The target was the UPF0250 protein Q91_1753 from Gammaproteobacteria.

Target sequence: MTDNPDDQHNALMDYPCEFTIKTMGLSNIEFDVIVVEIVRRHAPDLSENAVSSKFSKSKKYVSVSITLTAQNKQQMDAIYQDLTDCEHVLMSL

Starting nanobody, numbered sequentially along the chain: EVQLVESGGGLVQPGGSLTLSCAASGSISIFKAMAWYRQAPGKKRELVAGIAFFGSSDYMDSVKGRFTISRDNAKNSVYLQMNSLRAEDTAVYYCTAAYEVTLDEEDFDYWGQGTLVTVSS

A model of the two together, with the target as the first chain:
């Protein structure tokens, strides 16, 4: 399926590489804490400098971007699976 | 400069199905989010469904399980498959696009002119 994020992230990638994960959720929860926890399960040495966030214009939503050195396909697949399974992650790419 | 044109609206009976299409005048691969909004007469415009460039989609609660958003980057098109339609789905439906991952109406810079869906017996 062409809309499967795992297929899109895994094709033609030359590991290790720098990659930026972008997510979005509601701003009335600690969305950044949730996303960082998910990513650290699979990248435990993720620094605080790797994480940035931005509110939507109405401030109803917050996007969280995490830049990591992706080590292999298995790591990235696991991250995106956990993001997909998380009810608080409304969008990811 | 990209223009979005919706089509596929019309009159449909309750329980029926309809597919909305949104054709872009240029590549949609530059948009990190695309969405369908709808506005019924006298009501606020509301998010129906959103889709990221690759990956996840999200839906308002009342349409989950009935509506499916999809995008075809090769055809520069976004679709909304609407099944099990109800009277409350009657609205003008707008295709939208944003350069950011968002579901916030205010972040969408590109809006189509809308296509009317009427669910009535």
């Amino acid at each position: 399926m062409t809309d499967n994020p795992d297929d899109q992230h895994n094709a033609l990638m030359d590991y290790p590489c720098e990659f930026t994960i972008k997510t979005m959720g509601l701003s009335n929860i600690e969305f950044d804490v949730i996303v960082v926890e998910i990513v650290r399960r699979h990248a435990p040495d993720l620094s605080e400098n790797a994480v940035s966030s931005k509110f939507s214009k109405s401030k109803k939503y917050v996007s969280v971007s995490i830049t990591l050195t992706a080590q292999n396909k298995q790591q990235m697949d696991a991250i995106y699976q956990d993001l997909t399974d998380c009810e608080h992650v409304l969008m990811s790419l | 400069e990209v223009q979005l044109v919706e089509s596929g609206g019309g009159l449909v009976q309750p329980g029926g199905s309809l597919t909305l299409s949104c054709a872009a005048s240029g590549s949609i691969s530059i948009f990190k989010a695309m969405a369908w909004y709808r506005q019924a007469p006298g009501k606020k415009r509301e998010l129906v469904a959103g889709i990221a460039f690759f990956g996840s989609s999200d839906y308002m609660d009342s349409v989950k399980g009935r509506f499916t958003i999809s995008r075809d980057n090769a055809k520069n098109s976004v679709y909304l498959q609407m099944n099990s339609l109800r009277a409350e789905d009657t609205a003008v439906y707008y295709c939208t696009a944003a350069y950011e991952v968002t579901l916030d109406e205010e972040d969408f810079d590109y809006w189509g002119q809308g296509t009317l869906v009427t669910v009535s017996s």

All structures and outcomes described here came from computation, and none was measured by experiment.

## Variant 1: F54N

F54N, in the binder's CDR2, seemed to enhance predicted affinity greatly. The phenylalanine had only grazed target S92 and L93, whereas the asparagine hydrogen-bonded to the backbone of S92 and packed against L93. A small amide plausibly suited the exposed backbone of this strand better than a ring with no polar group. Binder A52 and F53 also gained packing on target M91 and L93, respectively, while binder V101 lost its packing on M91 and D107 its packing on target K57. The variant became the baseline.

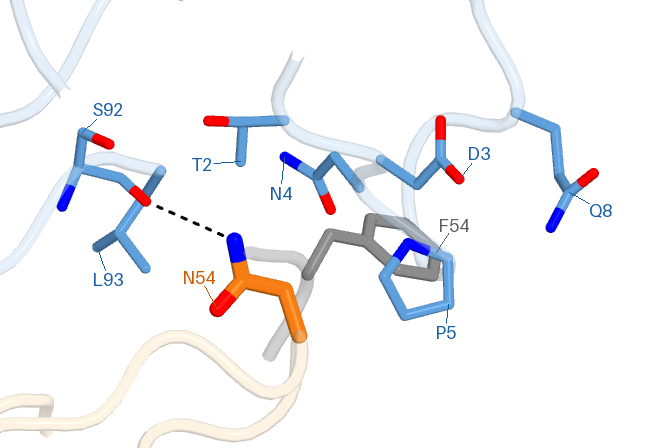
F54N beside target P5, S92 and L93, with the old side chain in gray, the new one in orange and target residues in blue. These views use one predicted model apiece and draw its polar contacts as dashes; some don't hold up in repeat predictions, and the text doesn't count them.

## Variant 2: T102V

Per the model, T102V in CDR3 probably impaired recognition of the target severely. The threonine had made only marginal contact with target M24, yet with valine the binder could not be placed reliably. Since the two side chains are nearly the same shape, the hydroxyl may have supported the loop's conformation, although the contacts did not show this. T102 was retained.

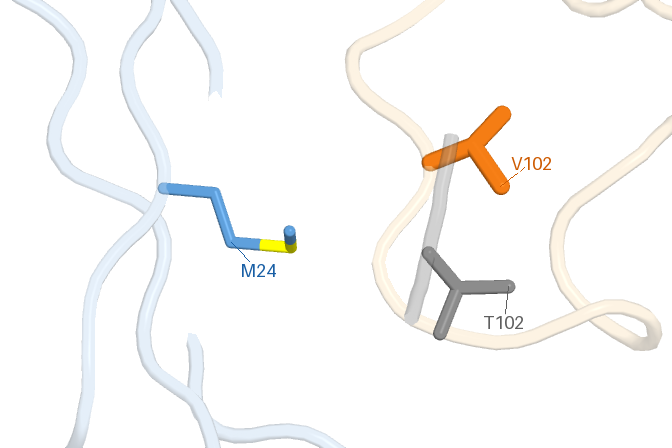
T102V beside target M24.

## Variant 3: N54T

The thing to know about N54T is that it weakened the predicted interaction with the target. Threonine still packed against target L93 but lacked the hydrogen bond to the S92 backbone. The binder shifted, and its F53 came away from L93. Threonine's polar group probably sat too close to its own main chain to replace the amide, and the baseline kept N54.

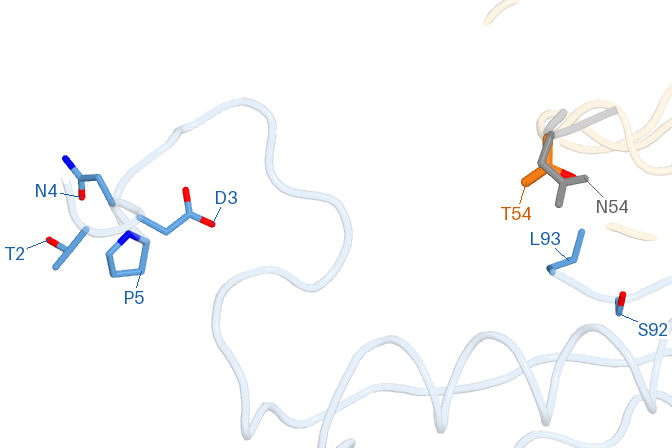
N54T with target P5, S92 and L93.

## Variant 4: N54L

N54L seemed to diminish predicted affinity sharply. Leucine resembles asparagine in size, but its side chain cannot hydrogen-bond, and it held no stable contact with the target. Binder K32 and A33 in CDR1 gained packing on target L93 and M91, respectively, but K32 also approached the like charge of target K22. The result suggested that position 54 depended on polar chemistry more than on bulk. The change was dropped.

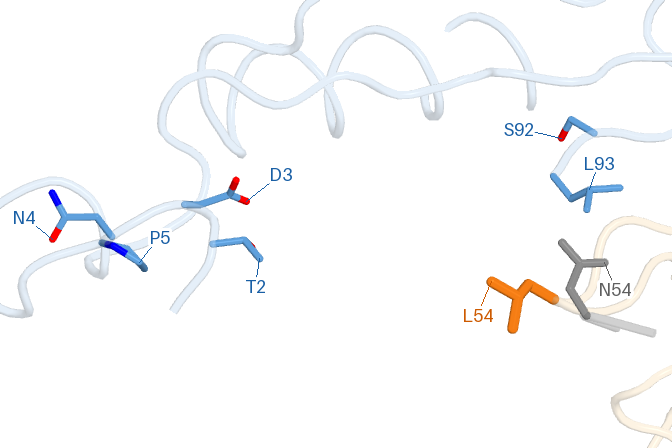
N54L with target P5, S92 and L93.

## Variant 5: V101F

Per the model, V101F in CDR3 probably enhanced recognition of the target. Valine had reached only target L93, while phenylalanine lay across two strand segments, K22, T23 and M24 on one and M91, S92 and L93 on the other. Methionine, leucine and the aliphatic stem of lysine all make good partners for an aromatic ring, which likely covered surface that valine had left open. F101 joined N54 in the baseline.

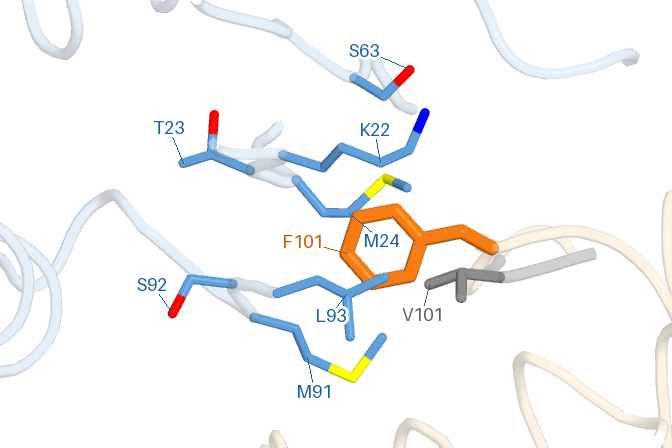
V101F among target K22, T23, M24, M91, S92 and L93.

## Variant 6: S57T

S57T, in CDR2, left the predicted interaction essentially alone. Serine and threonine both only brushed target L90 and M91, so the added methyl group apparently found little to pack against or collide with. The baseline kept serine.

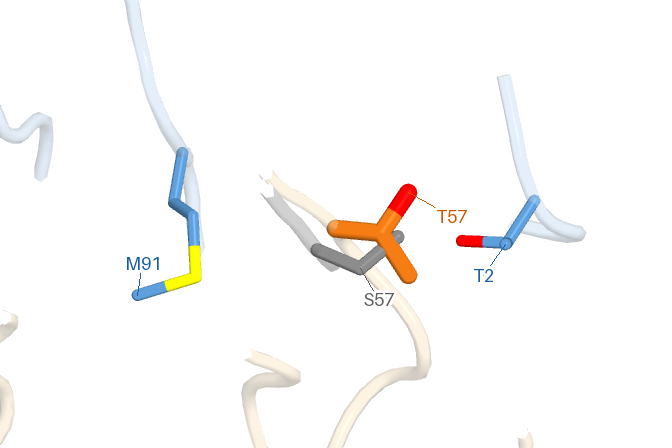
S57T with target T2 and M91.

## Variant 7: F53Y

F53Y, also in CDR2, seemed to leave predicted affinity intact. Either ring rested against target L93, and the tyrosine hydroxyl picked up no hydrogen bond to the target. The change was not carried forward.

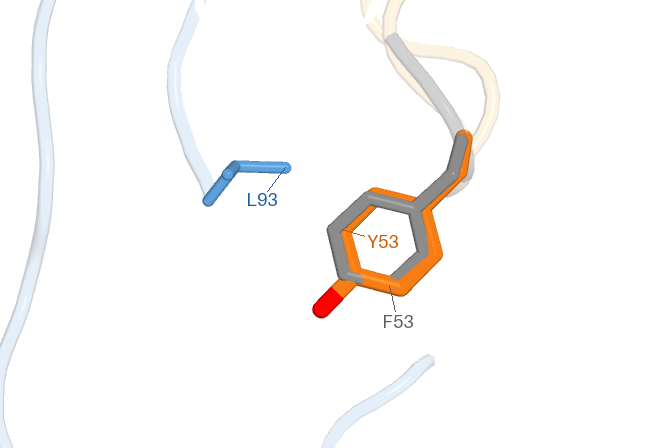
F53Y beside target L93.

## Variant 8: S57P and L103D

Per the model, S57P with L103D probably impaired recognition severely, and no reliable complex emerged. Binder L103, in CDR3, had sat in a hydrophobic patch formed by target M24, Y61, L90 and M91, where burying a carboxylate would be costly. Proline at the peripheral position 57 could also have distorted CDR2, so the loss could not be assigned to either change alone. Neither was kept.

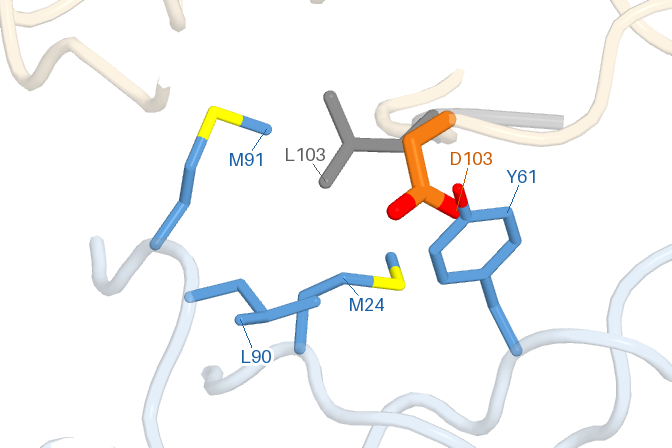
L103D with target M24, Y61, L90 and M91, the variant superimposed on the baseline's pose.

## Variant 9: S57F and E106L

Together, S57F and E106L greatly weakened the predicted interaction, leaving the binder without a dependable placement. Binder S57 had been at the fringe of target L90 and M91, and E106 in CDR3 had lain against target loop residues K57 and S58. The ring may have crowded CDR2, or the leucine may have removed a useful attraction to K57, but this variant could not separate the two. The baseline stood.

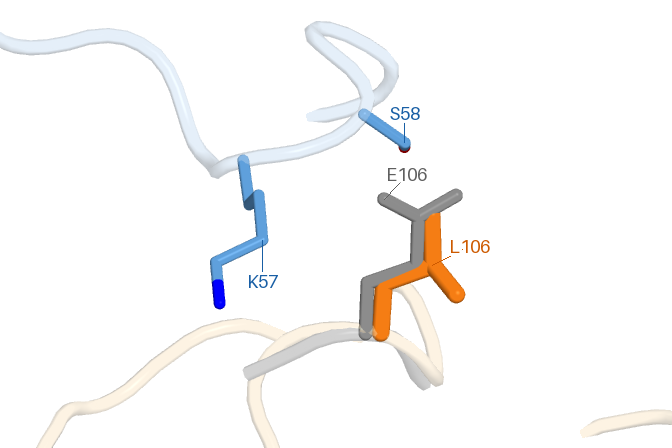
E106L with target K57 and S58, the variant overlaid on the baseline's pose.

## Variant 10: T102N

T102N seemed to diminish predicted affinity. Threonine had lightly touched target M24, S56 and M91, whereas asparagine packed against target S56. Binder A52 gained contact with target L93, but binder L103 lost target L90, and binder D104 lost its hydrogen bond to the backbone of target K57. Taken with T102V, this suggested that threonine's hydroxyl and branched shape together helped position its CDR3 neighbors. T102 stayed.

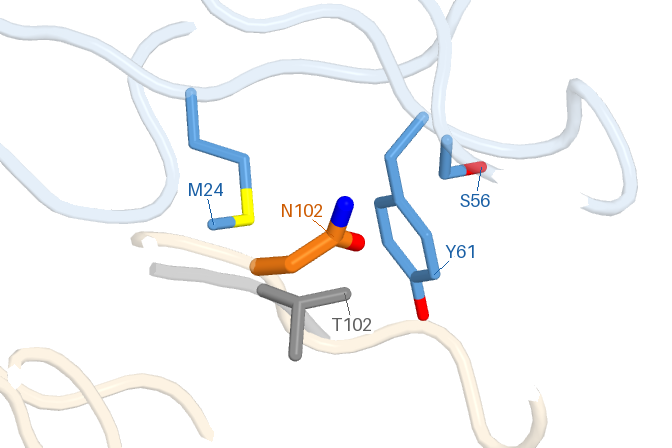
T102N with target M24, S56 and Y61.

## Variant 11: S56L

Per the model, S56L in the binder's CDR2 probably impaired recognition badly. The serine had packed against target M91 and hydrogen-bonded to the backbone of target S92, and with leucine no trustworthy arrangement was found. A larger, nonpolar side chain presumably could neither fit so near the strand nor supply a hydrogen bond. The change was discarded.

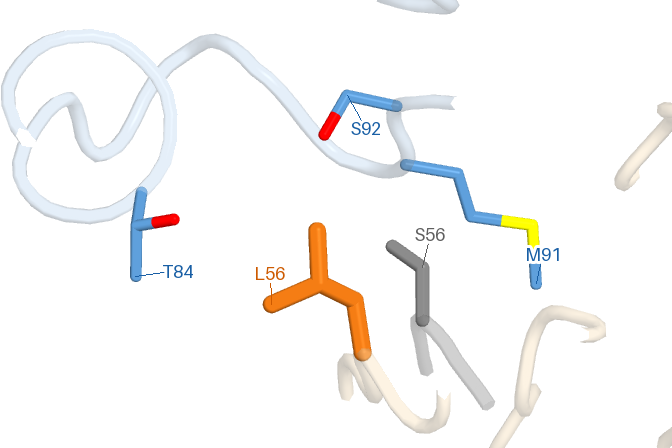
Binder S56L with target T84, M91 and S92.

## Variant 12: N54V and S56F

The thing to know about N54V with S56F is that the pair greatly weakened the modelled interaction. Valine packed against target D6 and L93 but gave up asparagine's bond to S92. Phenylalanine packed against target Y80 instead of M91 and bonded to the S92 backbone through its own main chain. Binder D104 also lost its bond to target K57. The new packing apparently did not make up for two small polar side chains, though the share of each change was unresolved. Neither was adopted.

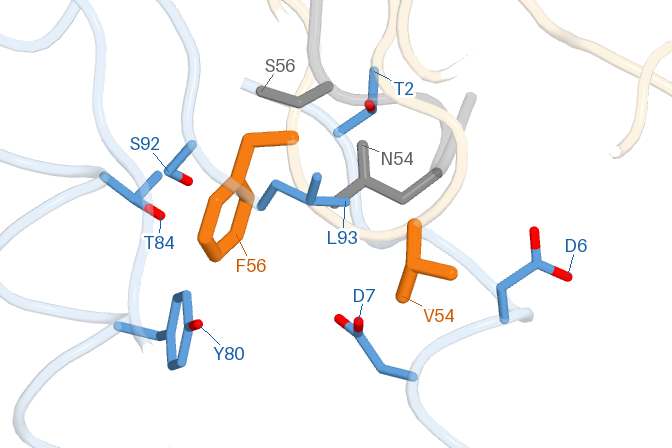
N54V and S56F with target D6, Y80, S92 and L93.

## Variant 13: D58H and E106L

D58H with E106L seemed to leave predicted affinity intact. Histidine, in CDR2, packed against target L90 as aspartate had, and leucine kept glutamate's contacts with target K57 and S58, while binder S56 lost its packing on target M91. A charge at 106 therefore appeared dispensable here, which cast suspicion on S57F in variant 9, although the two present changes might have offset each other. The baseline was unchanged.

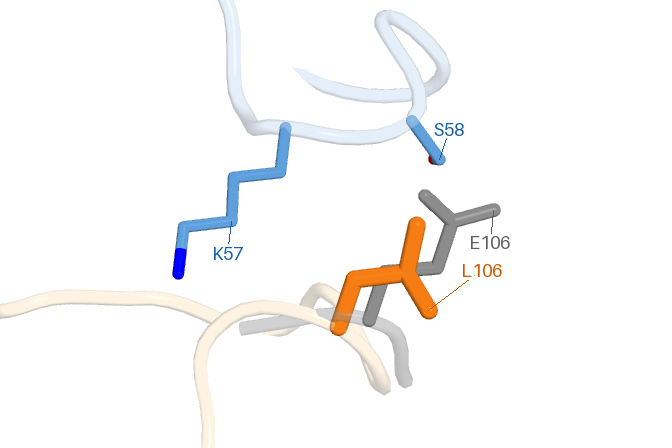
E106L beside target K57 and S58.

## Variant 14: E106V

Per the model, E106V probably impaired recognition severely. Glutamate had lain along target K57 and S58, but the valine variant could not be positioned with confidence. Because leucine had been tolerated alongside D58H, valine's shorter reach or its branching next to the backbone was a likelier cause than loss of charge alone. E106 was retained.

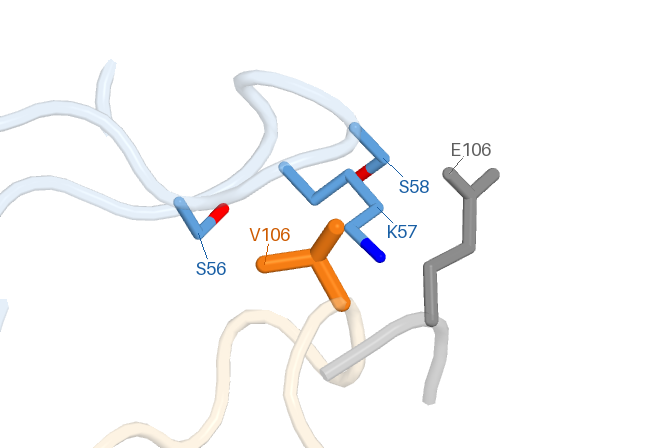
E106V with target S56, K57 and S58, the variant superimposed on the baseline's pose.

## Variant 15: F53S and D58H

F53S and D58H together strengthened the predicted interaction. Serine only skimmed target L93, where phenylalanine had packed, and binder K32 now settled against that leucine. Histidine preserved the contact with target L90, and binder S56 again lost its packing on target M91. Removing the ring may have made room for K32, but the contacts did not clearly explain the gain, and neither change was tested alone. Both entered the baseline.

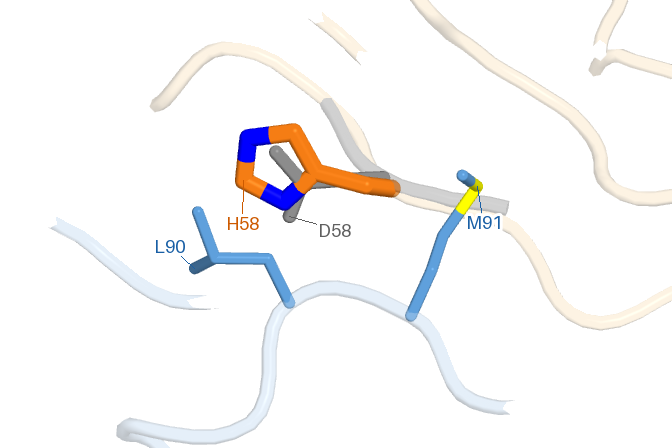
D58H beside target L90 and M91.

## Variant 16: L103F

L103F seemed to diminish predicted affinity steeply. Phenylalanine touched the same target residues as leucine, namely M24, Y61, L90 and M91, so the contacts offered no explanation. The patch may have fitted a compact aliphatic group better than a larger, flat ring. The baseline kept L103.

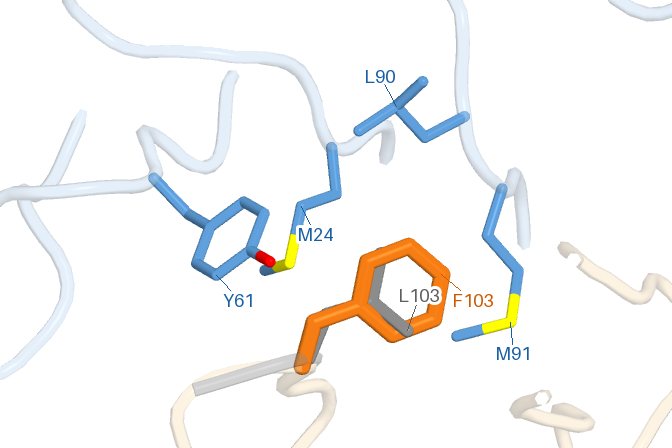
L103F among target M24, Y61, L90 and M91.

## Variant 17: D104Q

Per the model, D104Q in CDR3 probably impaired recognition. Aspartate had hydrogen-bonded to target S56 and S58 and to the backbone of K57 and S58. Glutamine still packed against target S56 and Y61, but of those bonds it kept only the one to the S58 side chain. Binder E106 also lost its packing on this loop, and D107 its bond to the K57 backbone. A short carboxylate probably matched the loop's hydroxyls and backbone NH groups better than a longer, neutral amide. D104 was retained.

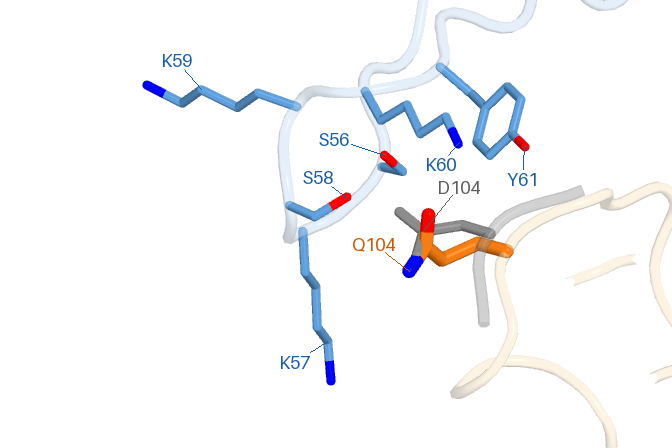
D104Q beside target S56, K57, S58 and Y61.

## The final design

The best design was variant 15, which carried F53S, N54 from the F54N change, D58H and V101F, and was predicted to bind far better than the starting nanobody.

Final sequence: EVQLVESGGGLVQPGGSLTLSCAASGSISIFKAMAWYRQAPGKKRELVAGIASNGSSHYMDSVKGRFTISRDNAKNSVYLQMNSLRAEDTAVYYCTAAYEFTLDEEDFDYWGQGTLVTVSS

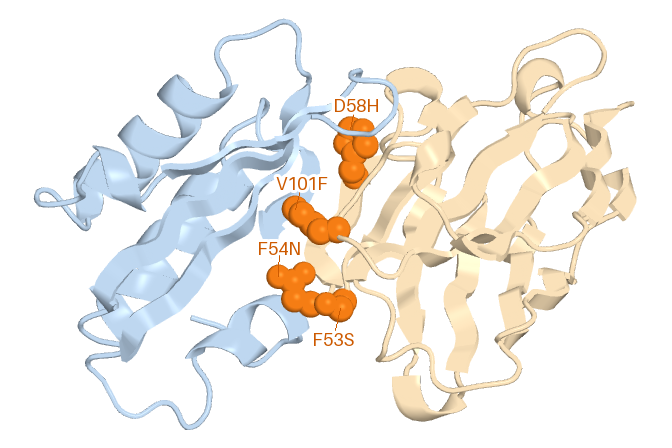
The whole final complex, with the target in pale blue, the binder in pale orange and the side chains that differ from the start as orange spheres.

The predictions favored a binder that met three features of the target. At the backbone of target S92, they favored small hydrogen-bonding side chains in CDR2, asparagine at 54 and serine at 56. Over the hydrophobic strand surface around target M24, Y61, L90, M91 and L93, they favored an aromatic ring at binder position 101 and leucine at 103. At the target loop from S56 to S58, they favored aspartate at binder position 104, accompanied by T102, E106 and D107. Serine at binder position 53 and histidine at 58 were favored as a pair, and position 57 tolerated threonine.

The predictions disfavored nonpolar side chains at binder positions 54 and 56, threonine at 54, valine or asparagine at 102, phenylalanine at 103, glutamine at 104 and valine at 106. Aspartate at 103 and proline or phenylalanine at 57 also looked best avoided, although each was seen only alongside another change.